# Minibinder mutations against an Actinoplanes anti-sigma factor antagonist

The target is an anti-sigma factor antagonist from Actinoplanes, possibly a single domain of it.

Target sequence: MRITTRHDDDATRLVLAGDLDMATTAVLDDSVTAVLTTTRPRRLVIDAEGLAFCDSSGIHALMRARDRAQRQGTSFVVANPVGIARRTLEITGLLDVLTTATPPAES

Starting binder: PPSRHIARARLPDGREATLIIYGEPPPDDRWHEGDVEVLVDGEPVELPYEYKRVAPNEYEVRPR

This is the structural model for those sequences.
């Protein structure tokens, strides 16, 4: 698993490449922690176009990231899931939840 | 959410697959039968399968 971080004025995009599974969820967790504690963007986008595989551990890590972003008022979305990773999100019933942007904190 | 557990699997011919376990995964490394699906390239393959854990959240599958 590799994550490329791209920062804009109001968004941070974490570009995933490879597998998100029990061996690699810490890579995502650590990247999300760094973004939410240091950059504190309005939006966090998980770009899943390069996500080749995602098992139940990976799905839980995405849900953790969503929950942490929401608690801080940061908008969260998973973008561009494809292939088997998209299929596993569909099968677990979490595709719509993860691919629908959460609202940012109101002001 | 419903108990659909997603794991990496391998077929006897070495191809990678995805295992869907409907329910709680067994806590051991023995062969099990159960309500499972096996996907290759996102497509279901013929049933039924047995499955065995070979690493954390990783399984071998074989036709019954």

All structures here are predicted, and every effect on binding is computed from those models rather than measured.

## The first strand and its neighbors

The first mutant combines A7E and L39F, and it scores far below the starting binder, with no reliable binding mode. Binder A7, on strand 1, only grazes target F53 and D55, while L39, on strand 3, rests against target I84. Glutamate may be repelled by D55, or phenylalanine may fit I84 poorly. The start remains the working design.

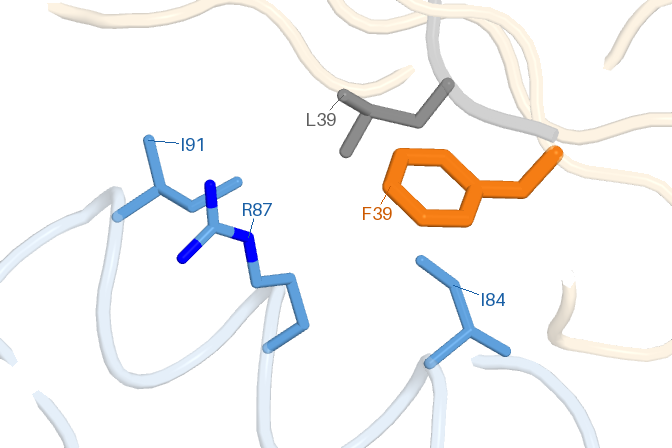
L39F near target I84, R87 and I91, with the old side chain in gray, the new one in orange and target residues in blue. Each close-up shows one of several predicted models, with close polar atoms joined by dashes; a bond that most other predictions lack is treated as absent in the text.

I6T with T18M is computed to be strongly unfavorable, and the complex becomes uncertain. Binder I6 nestles against target D55, S56, T88 and T92, and its backbone hydrogen-bonds to S56. Threonine keeps the branched shape but offers less nonpolar surface. On strand 2, methionine also replaces the compact T18 against target I84, so either mutation could be responsible.

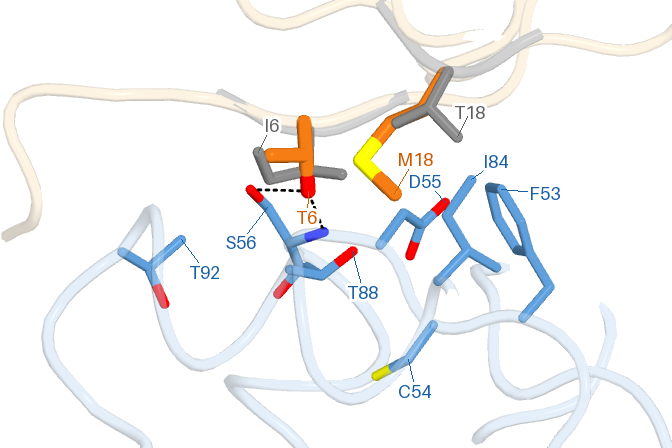
I6T and T18M with target F53, D55, S56, I84, T88 and T92.

R8M, on its own, scores far below the working design. Binder R8, on strand 1, forms salt bridges with target D19 and D21 and lies against F53. Methionine could in principle still cover an aromatic ring, but it cannot pair with the acids. Since the model no longer settles on a binding mode, the positive charge probably matters a great deal.

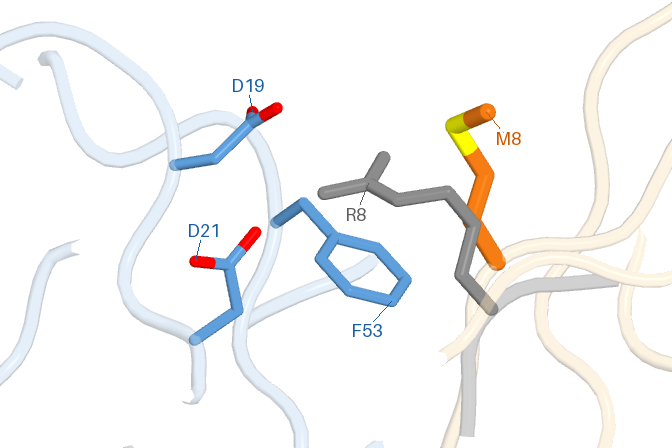
R8M beside target D19, D21 and F53.

Together, R4F, E46F and N57G are computed to be very unfavorable. Binder R4, on strand 1, leans on target I91, and loop residue N57 hydrogen-bonds to target D55, a side-chain bond glycine cannot make. E46, also in a loop, has no lasting target contact. The lost bond is a plausible cause, but there is no dependable complex in which to separate the three effects.

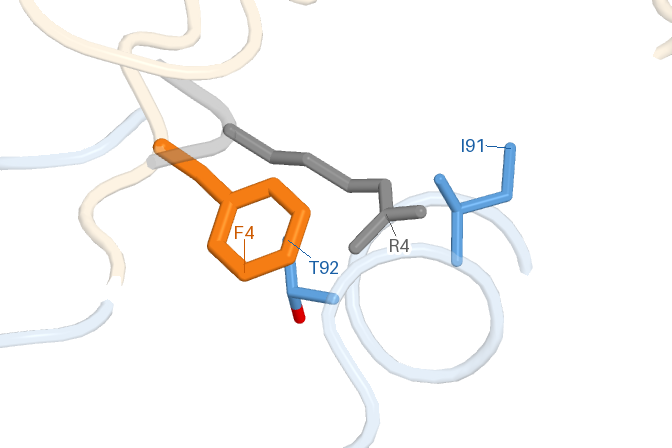
R4F next to target I91 and T92.

The mutant carrying R4T and V40L scores above the working design. Where binder R4 touches target I91, the shorter threonine sits against T92, and binder I6 gives up its packing against target S56 while keeping the hydrogen bonds. Loop position 40 stays off the target with either side chain. A small residue may suit this edge, though V40L could be contributing indirectly. Both mutations join the working design.

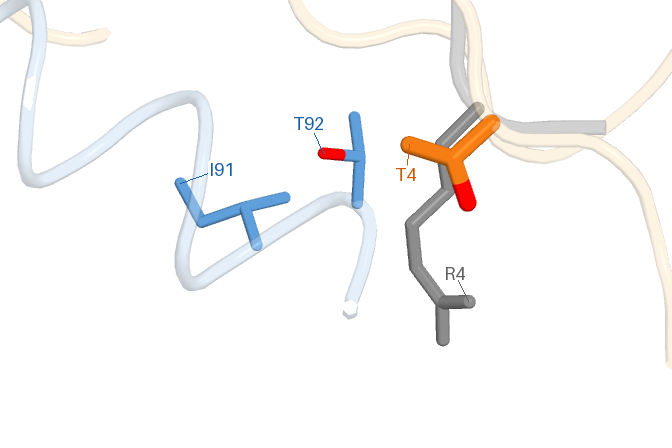
R4T alongside target I91 and T92.

## The patch around target S56, T88 and I91

I6L, A7V and I20M together score far below the new working design and yield no trustworthy complex. Binder I20, on strand 2, normally meets target I91. All three replacements are nonpolar, so the trouble may be shape: leucine moves the branch, valine adds bulk near target F53 and D55, and methionine is longer and more flexible.

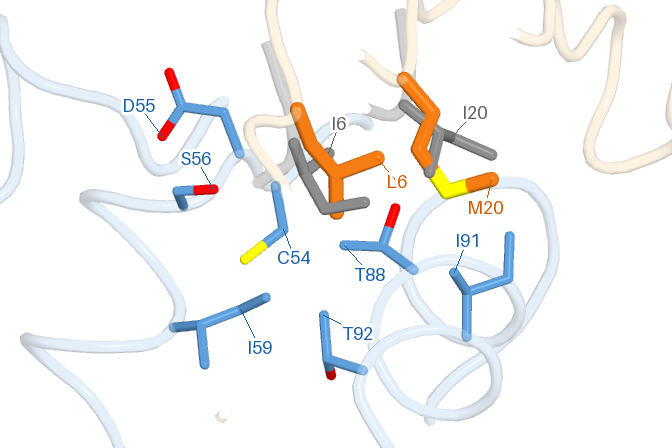
I6L and I20M near target D55, S56, T88, I91 and T92.

The combination of I6E, A7V and G42A is also computed to be strongly unfavorable, leaving the binder's placement unresolved. Glutamate brings a negative charge to a site that I6 fills beside target D55, which makes it a natural suspect. Binder G42, in a loop, only brushes target I84 and R87, and this mutant says little about it individually.

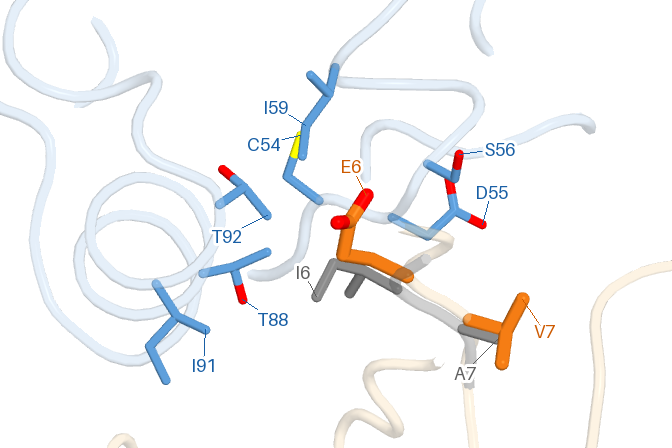
I6E and A7V with target D55, S56, T88 and T92.

With I6A and I20N, the binder scores far below the working design and has no convincing binding mode. Alanine is probably too short to span target D55, T88 and T92, and asparagine offers a polar amide to the hydrocarbon side chain of target I91. Two neighboring packing contacts are likely weakened at once.

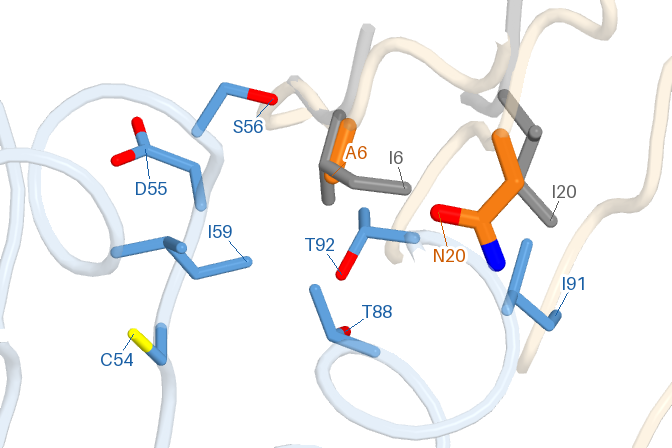
I6A and I20N facing target D55, T88, I91 and T92.

Pairing I6R with N57S is computed to be heavily unfavorable. One might expect arginine to profit from target D55, but no reliable complex emerges. Its long, charged side chain may fit the I6 site badly, and serine may be too short to reproduce the hydrogen bond from binder N57 to D55.

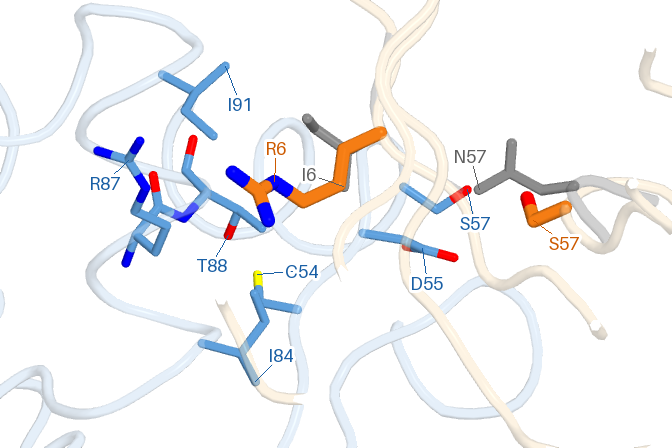
I6R and N57S, laid onto the earlier design's pose, with target C54, D55, S57, T88 and I91.

I6L alone scores far below the working design, again without a dependable binding mode. This is informative because leucine matches isoleucine in size and greasiness. Isoleucine branches closer to the backbone and favors strand geometry, so it may both fit target T88 and T92 better and help position the backbone for bonding to S56. I6L would also suffice to explain the earlier result with A7V and I20M.

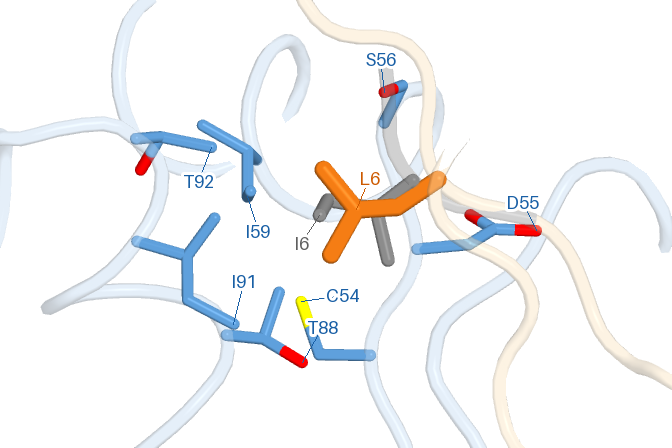
I6L among target D55, S56, T88 and T92.

Next come I6M and I20V, computed to be very unfavorable and giving no settled complex. Methionine removes the branch at binder position 6, while valine shortens the side chain that reaches target I91. The result agrees with a shape requirement at position 6, without showing whether valine alone would be tolerated.

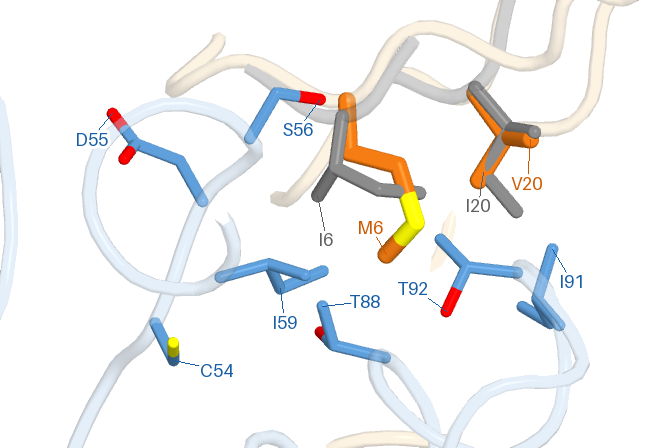
I6M and I20V near target S56, T88, I91 and T92.

A mutant with I6N and Y22L scores far below the working design, and its placement is uncertain. Asparagine puts a polar group where isoleucine lies against target T88 and T92. Binder Y22, on strand 2, only skims target I91 at this stage, so I6N is the likelier cause.

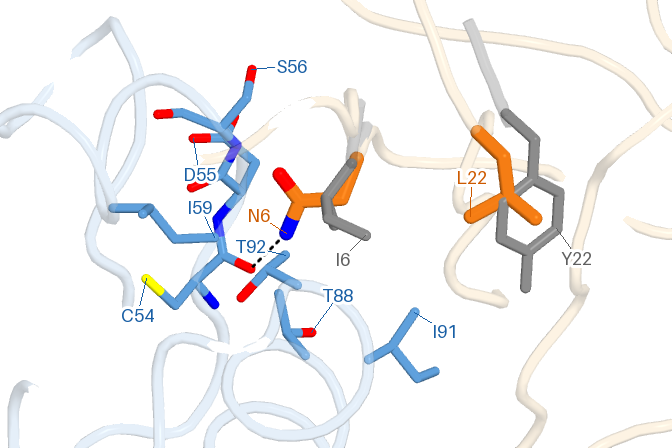
I6N and Y22L with target D55, S56, T88, I91 and T92.

## The periphery and the loop facing target I84

The single mutation E58V is computed to be favorable and enters the working design. Binder position 58, on strand 5, has no persistent target contact before or after, so contacts do not explain the gain. Valine suits strands and might steady the adjacent loop, where binder P56 touches target M22 and N57 bonds to D55, but that is conjecture.

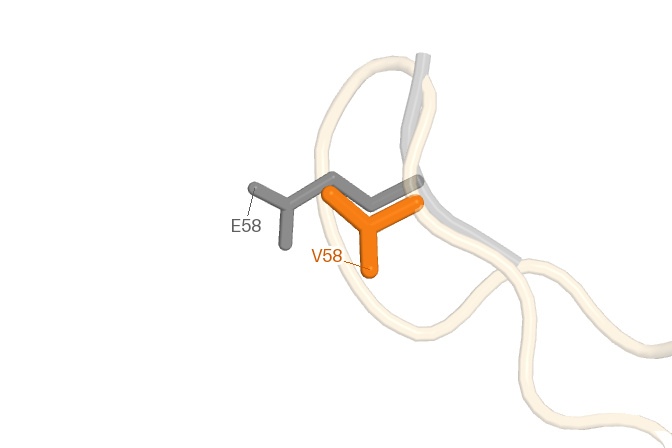
E58V, with no target residue close enough to be drawn.

V36I, G42A and V45L together score above the working design, and all three are kept. Binder G42 hardly reaches target I84 and R87, whereas alanine's methyl group rests on I84. Position 36 on strand 3 and loop position 45 remain away from the target. The added nonpolar contact is an appealing explanation, though the gain belongs to the set.

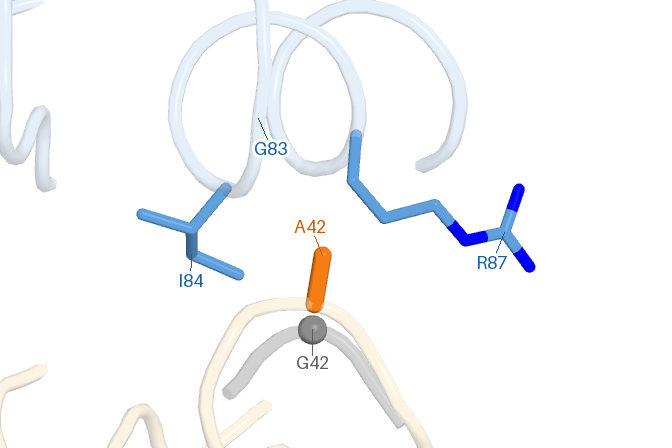
G42A beside target G83, I84 and R87.

Adding P2Y, A7L and A42F is computed to be strongly unfavorable, with no credible complex. Binder P2 sits in a loop with no regular target contact. Leucine at position 7 could crowd target F53 and D55, and a rigid ring at position 42 may not fit against I84 as alanine does. The three cannot be disentangled.

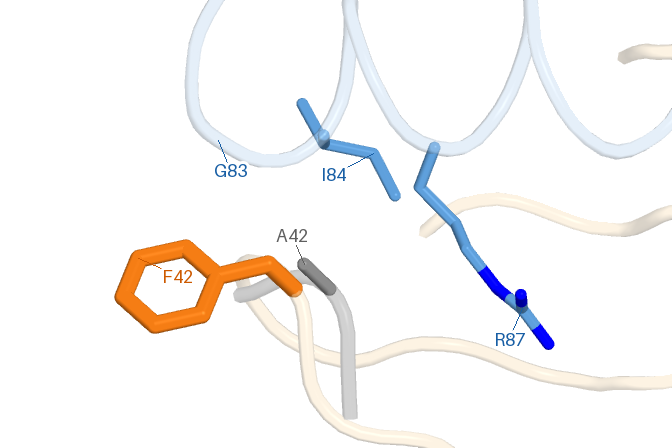
A42F near target G83, I84 and R87.

The mutant with T4H, Y22R and A42L scores about level with the working design and is not carried forward. Binder T4 by now only grazes target S56, I91 and T92, whereas histidine lies against I91 and hydrogen-bonds to its backbone. Leucine at position 42 extends the contact from target I84 to G83 and R87. However, binder Y22 has come to rest on target I91, and arginine loses that contact. Gains and losses may cancel, so extra contacts need not mean stronger predicted binding.

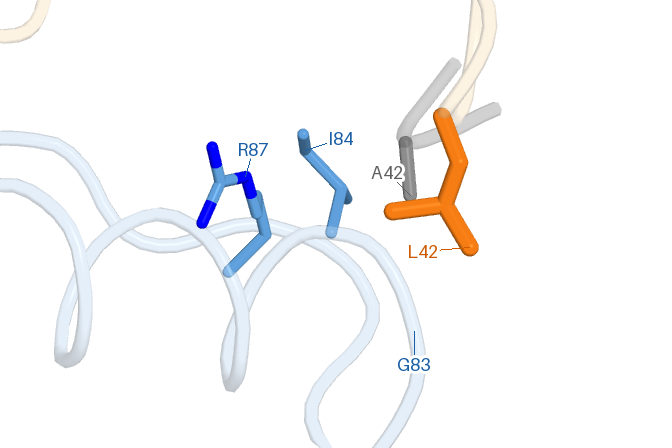
A42L with target G83, I84 and R87.

## The interface as a whole

The best design carries R4T, V36I, V40L, G42A, V45L and E58V. It scores far above the starting binder, and its interface is predicted with confidence.

Final binder: PPSTHIARARLPDGREATLIIYGEPPPDDRWHEGDIEVLLDAEPLELPYEYKRVAPNVYEVRPR

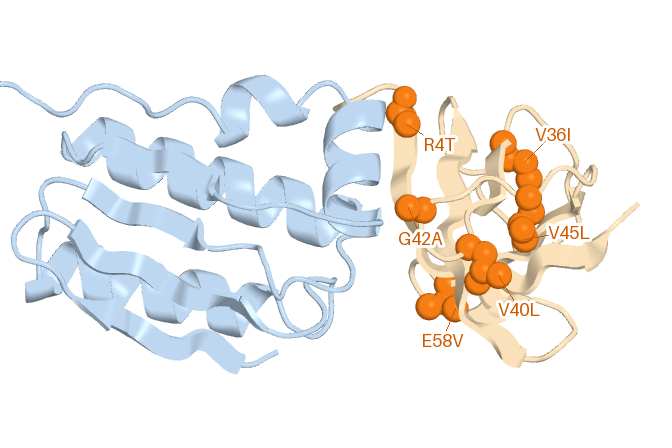
The final complex, with the target in pale blue, the binder in pale orange and side chains that differ from the start as orange spheres.

The predictions favor two anchors on the binder's first strand, each supported by a single mutation. One is isoleucine at position 6, set against target D55, T88 and T92 with its backbone bonded to S56. The other is arginine at position 8, pairing with target D19 and D21 and covering F53.

Around them, the favored design covers target I91 with binder I20 and Y22, and target I84 with T18, L39 and A42, with T18 also reaching target F53. Binder P56 meets target M22, and N57 supplies a hydrogen bond to D55. Support for these mostly nonpolar contacts is less direct, since none is tested alone. Positions 4 and 42 have some latitude, accommodating threonine or histidine and alanine or leucine, respectively. Away from the target, valine is preferred to glutamate at position 58.

The clearest things to avoid are removing the charge at binder position 8 and replacing I6, even with leucine. Enlarging A7, shortening N57 or placing phenylalanine at position 4, 39 or 42 also calls for caution, although those changes appear only in combinations.